# Substitutions in a nanobody designed against a DUF7673 domain-containing protein

Target, a DUF7673 domain-containing protein from Pseudomonadota: MRPDQMTATERAALERLLEHARGDTHQSRRVADFLLAWWNAGACGAYDLTTGWAVDEAIAEDLCVVFRLATRANSYPDTLGYGPQFEAVVRSWRPELVKEH

Starting binder, a 118-residue nanobody (VHH): QVQLQESGGGLVQAGGSLRLSCAASAANFRIYSFGWYRQAPGKERAAAAAADFYGQTEAADSVKGRFTISRDNAKNTVYLQMNSLKPEDTAVYYCAAQHYFDADTVYWGQGTQVTVSS

Predicted starting complex, target first:
């Protein structure tokens, strides 16, 4: 999928989730876990569906929109132009994966 | 740092098969991409097969359909399955690794010799 094939709704939902993942709360962690399962489940862990029970309704609705996006995209977030933003989430929530030197 | 050790090379008759192994000492094996390279006498080192960070694989045209790269995350090991071997496949085979967040560094193994007799 090319970046111009994303809908405005999908783009807004993804960008809101990326902003939530920049926080330091329990909900921030749950949003980060969701996003990073799309980025690389093997390195970052698989998504636990029950995490949607512990987030605000607005976040849960955005998770559904982005889940559909990830499914129909058949590609990773970096191919949609979000590589740096997802790498920032990795640095915040999976720092052990980043080379420490 | 990652250290790589190849094994499984040897002498095999044309048409035969070998499976090369590359044991990787890495804290986070899953964050690496891997490749197999080969160098025949008097030639430059060339890519034979690769598995990217996402697990997508490719092989050089000369070995496509005959060589398959795979990885075992539980054993921190990368494999090269070589089928229908030809004398022109004779080379030293090297495992290579690259960390997703360090595009400037490639880690190399010491190599394993594969000799295919006619």
């Amino acid at each position: 999928m090319r970046p111009d094939q994303m809908t405005a709704t999908e783009r807004a939902a993804l960008e809101r989730l990326l902003e939530h993942a920049r926080g330091d709360t329990h909900q921030s962690r749950r949003v980060a876990d969701f996003l990073l399962a799309w980025w690389n489940a093997g390195a970052c862990g698989a998504y636990d569906l029950t995490t949607g029970w512990a987030v605000d309704e607005a976040i849960a609705e955005d998770l559904c929109v982005v889940f559909r996006l990830a499914t129909r995209a058949n590609s990773y977030p970096d191919t949609l132009g979000y590589g740096p933003q997802f790498e920032a989430v990795v640095r915040s929530w999976r720092p052990e994966l980043v080379k420490e030197h | 740092q990652v250290q790589l050790q190849e094994s499984g090379g040897g002498l095999v008759q044309a048409g035969g098969s070998l499976r090369l192994s590359c044991a990787a000492s890495a804290a986070n094996f899953r964050i690496y991409s891997f490749g197999w390279y080969r160098q025949a006498p008097g030639k430059e080192r060339a890519a034979a097969a690769a598995a990217d960070f996402y697990g997508q694989t490719e092989a050089a045209d000369s070995v496509k359909g005959r060589f398959t790269i795979s990885r075992d995350n539980a054993k921190n090991t990368v494999y090269l399955q070589m089928n229908s071997l030809k004398p022109e496949d004779t080379a030293v085979y090297y495992c290579a690794a690259q960390h997703y967040f360090d595009a400037d560094t490639v880690y190399w193994g010491q190599g394993t010799q594969v000799t295919v007799s006619s």

The site on the target was largely helical. It combined the nonpolar side chains of W39, A43, V90, L97 and V98 with the charged D78, E87, R91 and E96, along with loop residues including N40, Y76 and E100. The starting nanobody engaged it with all three complementarity-determining regions (CDRs), using N28, R30 and I31 in CDR1, F53 and Y54 in CDR2, and H99, Y100 and F101 in CDR3. Residues were numbered sequentially along each chain, not by an antibody scheme.

All structures and outcomes were computational predictions and may differ from what an experiment would show. Each mutant was made from, and compared with, the working design, meaning the best design up to that point.

## 1. F53Q

Binder F53, in CDR2, rested against target W39 and N40 and was replaced with glutamine. In silico, the mutant's affinity fell far below that of the working design. It could not be placed reliably on the target, so its contacts were unknown. A polar amide was probably a poor substitute for a nonpolar surface beside the tryptophan ring.

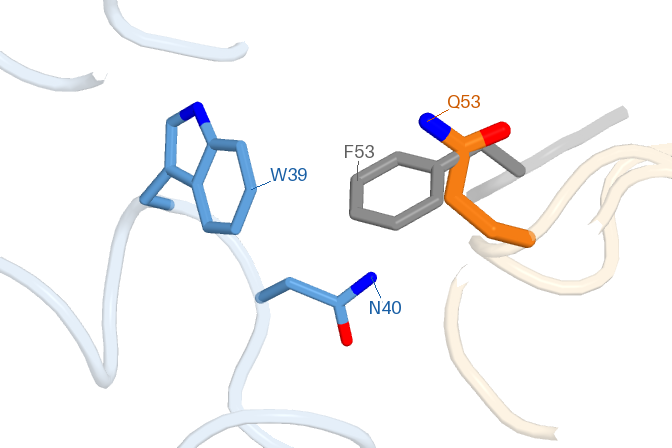
F53Q overlaid on the earlier design's pose, with the old side chain in gray, the new one in orange and target residues W39 and N40 in blue. In every panel, a dashed line is a polar contact in that particular model; the description keeps to bonds found in a majority of the models.

## 2. F101N

Asparagine replaced binder F101, a CDR3 residue that contacted target W39, E87, V90, R91 and V98. F101N was expected to weaken binding severely. No dependable model of the complex emerged. The phenyl ring had occupied a substantially nonpolar patch, which a short, polar side chain would be unlikely to fill.

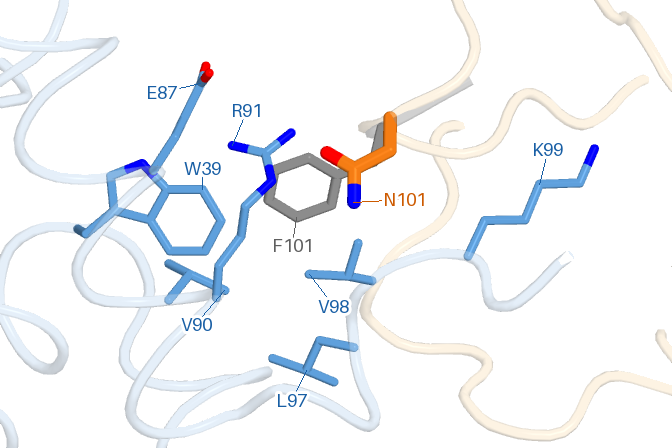
F101N overlaid on the earlier design's pose, among target residues including W39, E87, V90, R91 and V98.

## 3. Y54L

Binder Y54, in CDR2, lay against target Y76 and hydrogen-bonded to target D78. It was changed to leucine. In terms of predicted binding, Y54L was a step backward from the working design. The mutant's position on the target was uncertain, but a leucine side chain cannot donate a hydrogen bond to aspartate, which may account for the decline.

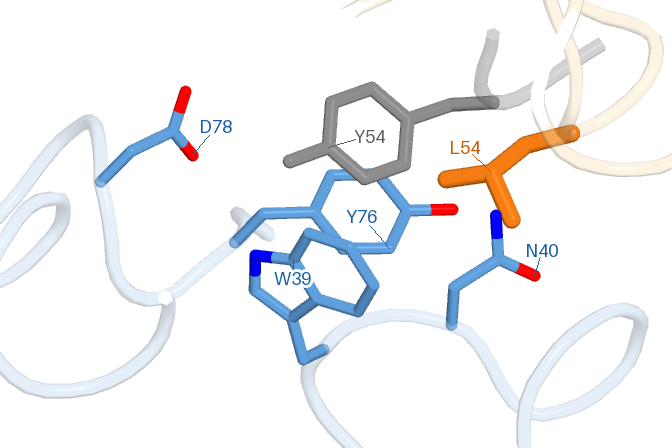
Y54L overlaid on the earlier design's pose, with target W39, N40, Y76 and D78.

## 4. R30G

Binder R30, in CDR1, touched target G42 and A43 and hydrogen-bonded to the G42 backbone. Glycine removed its side chain entirely. The substitution enhanced predicted affinity for the target, and the mutant became the working design.

G30 only grazed target N40, G42 and A43, while binder Y54 gained packing against target D78. The arginine's contacts may not have repaid the cost of immobilizing a long, charged side chain, or glycine may have let the loop settle more favorably.

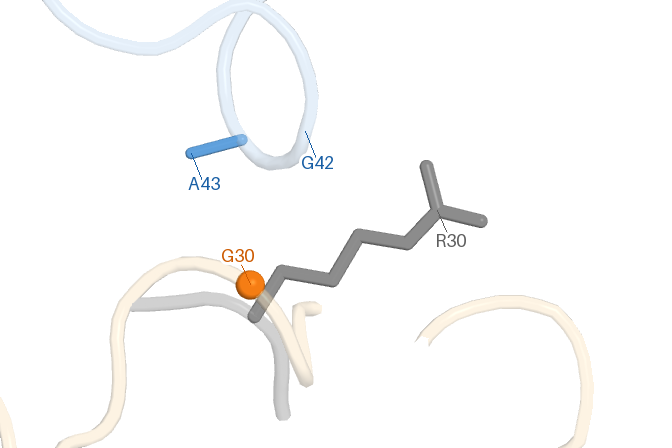
R30G beside target G42 and A43.

## 5. H99I/Y100H

Two adjacent CDR3 residues were changed together. Binder H99 had hydrogen-bonded to the backbone of target L97, and binder Y100 had contacted target W39 and E87, with a hydrogen bond to the latter. In silico, the affinity of H99I/Y100H declined sharply relative to the working design.

The model gave no trustworthy binding geometry. Isoleucine has no polar side-chain group and histidine has less reach than tyrosine, so both hydrogen bonds may have been lost. Neither substitution could be singled out as the cause.

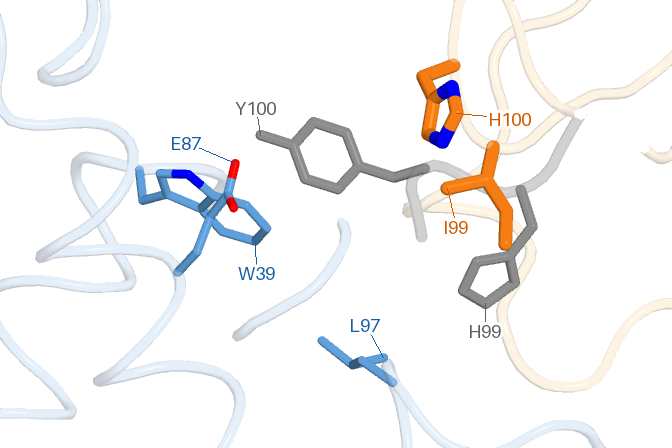
H99I/Y100H overlaid on the earlier design's pose, with target W39, E87 and L97.

## 6. G30E

Glutamate was placed at binder position 30, where glycine made only marginal contact with target N40, G42 and A43. G30E was expected to leave binding about as it was, and glycine was retained.

E30 lay against target G42 and hydrogen-bonded to the A43 backbone, but a backbone hydrogen bond from binder F53 to target N40 disappeared. Gain and loss may have cancelled. With glycine and glutamate both preferred to arginine, the position appeared to have no need of a positive charge.

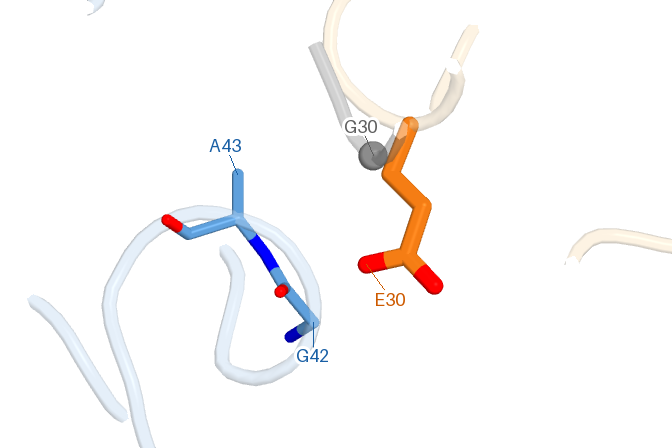
G30E beside target G42 and A43.

## 7. I31L

Binder I31, in CDR1, contacted target W39 and L97 and was exchanged for its isomer, leucine. In terms of modelled binding, I31L was a large step backward. The mutant had no well-defined placement from which to read contacts. Because the two residues are alike in size and hydrophobicity, the result suggested that shape mattered, perhaps the branch that isoleucine carries next to the backbone.

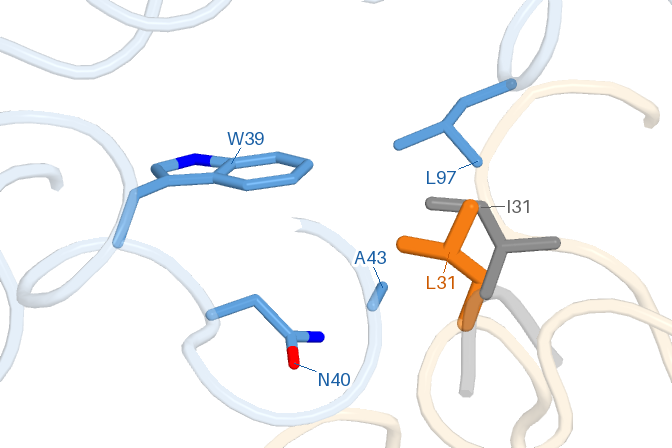
I31L with target W39, N40, A43 and L97.

## 8. Y54F

Binder Y54 now lay against both target Y76 and D78 and still hydrogen-bonded to D78. Phenylalanine kept its ring and removed its hydroxyl. The substitution reduced predicted affinity for the target.

F54 contacted target W39, Y76 and D78 but formed no hydrogen bond. Together with Y54L, this suggested that nonpolar contact alone could not replace a polar partner for the D78 carboxylate.

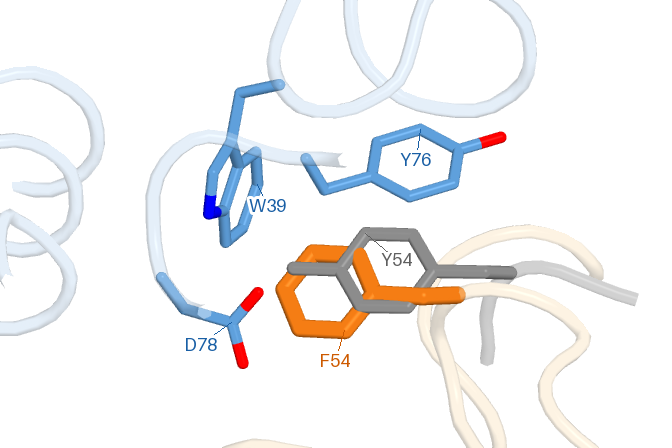
Y54F with target W39, Y76 and D78.

## 9. Y54R/A103K

Arginine replaced binder Y54, the partner of target Y76 and D78, and lysine replaced binder A103, a CDR3 residue with no persistent target contact. In silico, the double mutant's affinity improved over the working design, and both substitutions were carried forward.

R54 formed a salt bridge with target D78, kept the contact with Y76 and hydrogen-bonded to the backbone of W39. K103 found no stable partner. The guanidinium group, which offers a flat face, hydrogen-bond donors and a positive charge, made R54 a plausible source of the gain. However, neither substitution was tested alone, and K103 could have contributed through longer-range electrostatics.

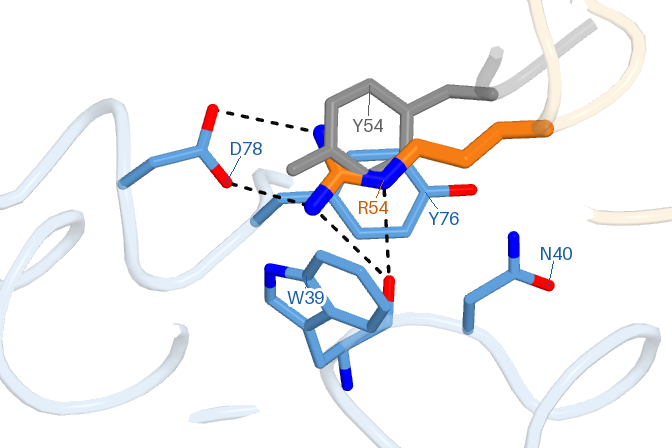
Y54R with target W39, N40, Y76 and D78.

## 10. F101L

Binder F101, set among target W39, E87, V90, R91 and V98, was changed to leucine. F101L was expected to weaken binding greatly.

L101 still touched target E87 and V98 and made a backbone hydrogen bond to R91, but it no longer reached W39 or V90. Binder H99 also lost a contact with target V98. As both leucine and asparagine fared badly, the patch seemed to require the size and flat shape of the aromatic ring as well as its hydrophobicity.

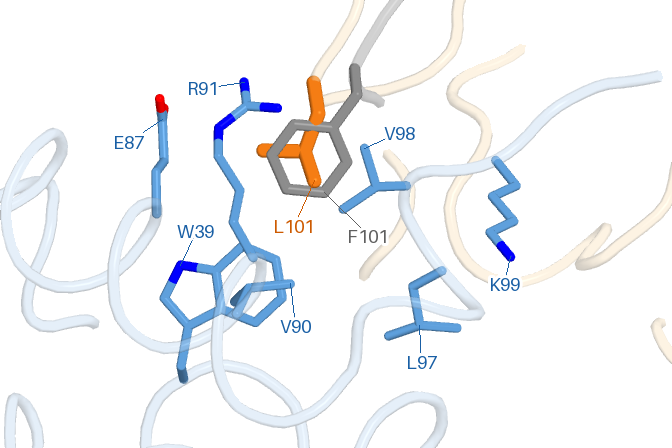
F101L among target residues including W39, E87, V90, R91 and V98.

## 11. F53M

Methionine replaced binder F53, which lay against target W39 and N40. In terms of predicted binding, F53M was an improvement, and it joined R30G, Y54R and A103K in the working design.

M53 kept the contact with target W39 but not with N40, which instead gained a hydrogen bond with the backbone of binder G30. Methionine is nonpolar, unlike glutamine, and more flexible than phenylalanine. It may therefore have covered the tryptophan while allowing CDR1 to sit more closely.

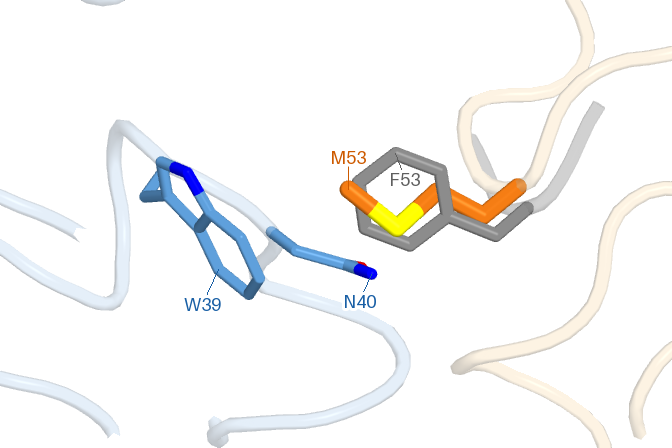
F53M beside target W39 and N40.

## 12. R54P

Binder R54 paired with target D78, touched Y76 and hydrogen-bonded to the W39 backbone. It was replaced with proline. In silico, the mutant's affinity dropped steeply relative to the working design.

P54 retained only the contact with target Y76. Elsewhere, binder I31 gained a contact with target A43, and binder H99 lost its contact with target V98. Loss of the salt bridge and hydrogen bond was the likely cause, although proline's restricted backbone may also have distorted CDR2.

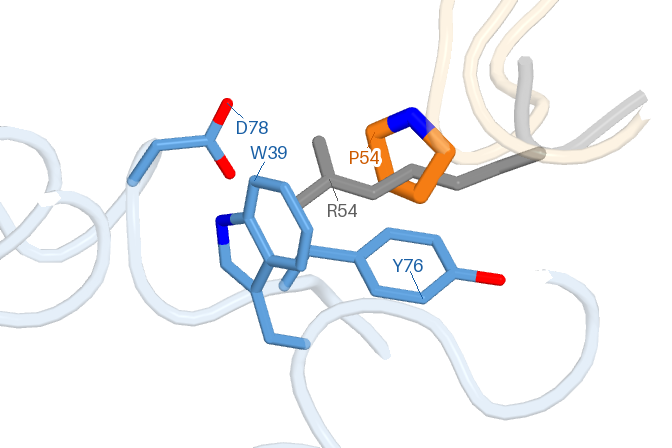
R54P with target W39, Y76 and D78.

## 13. Y100I

Binder Y100, which lay against target W39 and E87 and hydrogen-bonded to E87, was changed to isoleucine. Y100I was expected to weaken binding. I100 preserved the contact with W39 but did not engage E87. The tyrosine's value thus appeared to rest at least partly on reaching the glutamate.

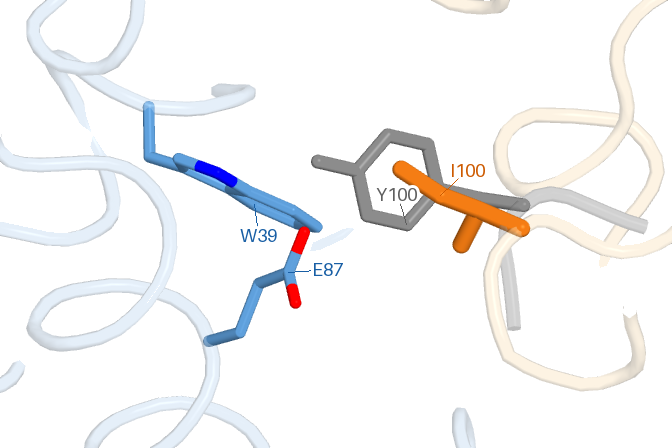
Y100I beside target W39 and E87.

## 14. Y100A

The same binder tyrosine, with its contacts to target W39 and E87, was shortened to alanine. In terms of computed binding, Y100A was a step backward from the working design.

A100 made no lasting contact with the target. The decline was broadly like that of Y100I, suggesting that an aliphatic contact with W39 recovered little once the ring and its bond to E87 were gone.

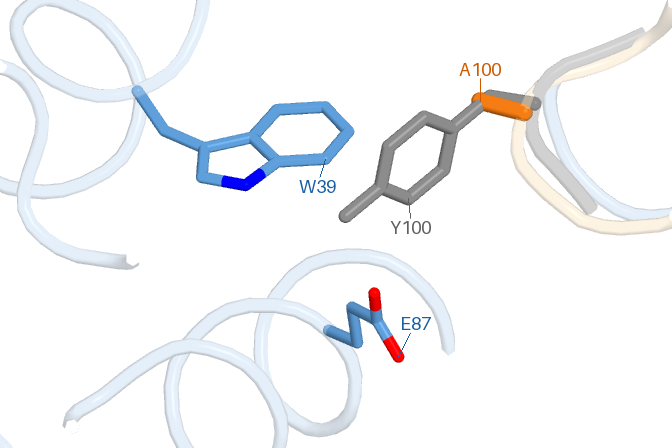
Y100A beside target W39 and E87.

## 15. I31L/M53Y

Leucine replaced binder I31, which contacted target W39 and L97, and tyrosine replaced binder M53, which also contacted W39. The pair of substitutions greatly reduced predicted affinity for the target.

L31 touched target W39, A43 and L97, whereas Y53 only brushed W39, N40 and D78. The bulkier tyrosine may have fitted poorly, but I31L alone had been very damaging in an earlier design, so the loss could not be assigned to M53Y. The contacts of L31 did not reveal why leucine was disfavored.

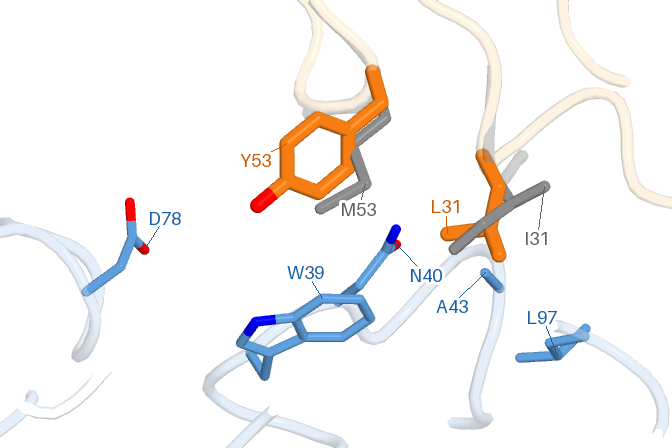
I31L/M53Y with target W39, N40, A43, D78 and L97.

## 16. Y32D/Y107P

Binder Y32, in CDR1, hydrogen-bonded to target E100 in the working design and was changed to aspartate. Binder Y107, a CDR3 residue without sustained target contact, was changed to proline. In silico, this mutant's affinity fell far short of the working design's.

Its binding geometry could not be established. Aspartate may have been repelled by target E100, proline may have disturbed the backbone at the base of CDR3, or both may have contributed.

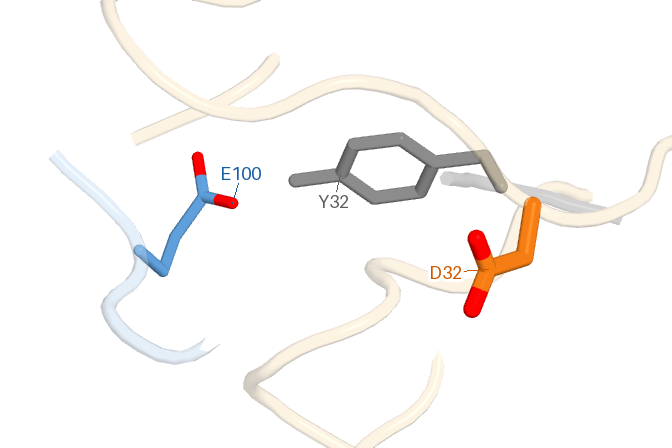
Y32D overlaid on the earlier design's pose, beside target E100.

## 17. Y107K

Binder Y107, which had no regular partner on the target, was replaced with lysine. Y107K was expected to leave binding essentially unchanged, and it was not carried forward.

K107 likewise made no consistent contact, although binder A27 and Y32 both gained packing against target E100. The tyrosine side chain therefore seemed dispensable for predicted binding. This did not establish that proline, with its backbone constraints, would also be tolerated.

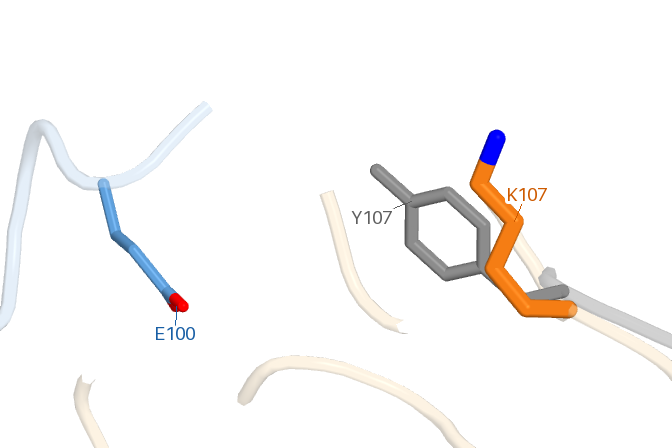
Y107K shown with target E100.

## The final design and what the target favored

The best design was the mutant of section 11, carrying R30G/F53M/Y54R/A103K. Its predicted binding was far better than that of the starting nanobody, and its interface was modelled with moderate confidence.

Final sequence: QVQLQESGGGLVQAGGSLRLSCAASAANFGIYSFGWYRQAPGKERAAAAAADMRGQTEAADSVKGRFTISRDNAKNTVYLQMNSLKPEDTAVYYCAAQHYFDKDTVYWGQGTQVTVSS

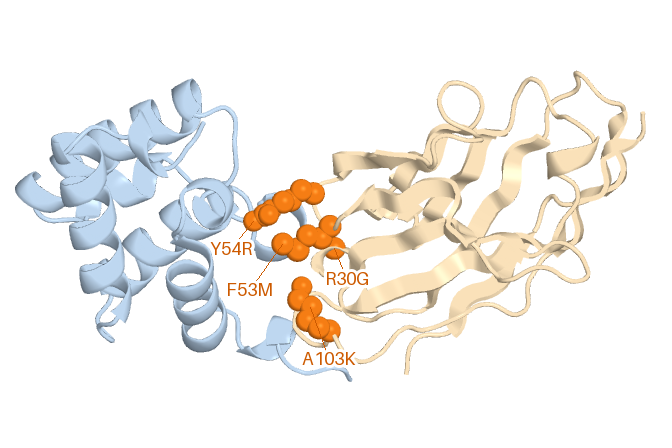
The whole final complex, with the target in pale blue, the binder in pale orange and the side chains that differ from the start as orange spheres.

The predictions favored a binder that surrounded target W39 with well-fitted nonpolar side chains. These were isoleucine at binder position 31, which also touched target L97, methionine at 53, and phenylalanine at 101, which extended to target E87, V90, R91 and V98. Shape appeared to be critical, since even leucine was strongly disfavored at 31 and 101.

Around this core, the predictions favored hydrogen-bond donors facing the target's acidic residues. Binder R54, adopted together with K103, paired with target D78, and binder Y100 bonded to target E87. Binder Y32 bonded to target E100, and binder N28 and H99 to the target backbone at E96 and L97, but these three were never changed individually. Position 30 did better with glycine or glutamate than with arginine, and position 107 accepted lysine.

The predictions argued against polar amides at binder positions 53 and 101, and against side chains unable to donate a hydrogen bond at 54 and 100, especially proline at 54. The combinations H99I/Y100H, I31L/M53Y and Y32D/Y107P were also strongly disfavored.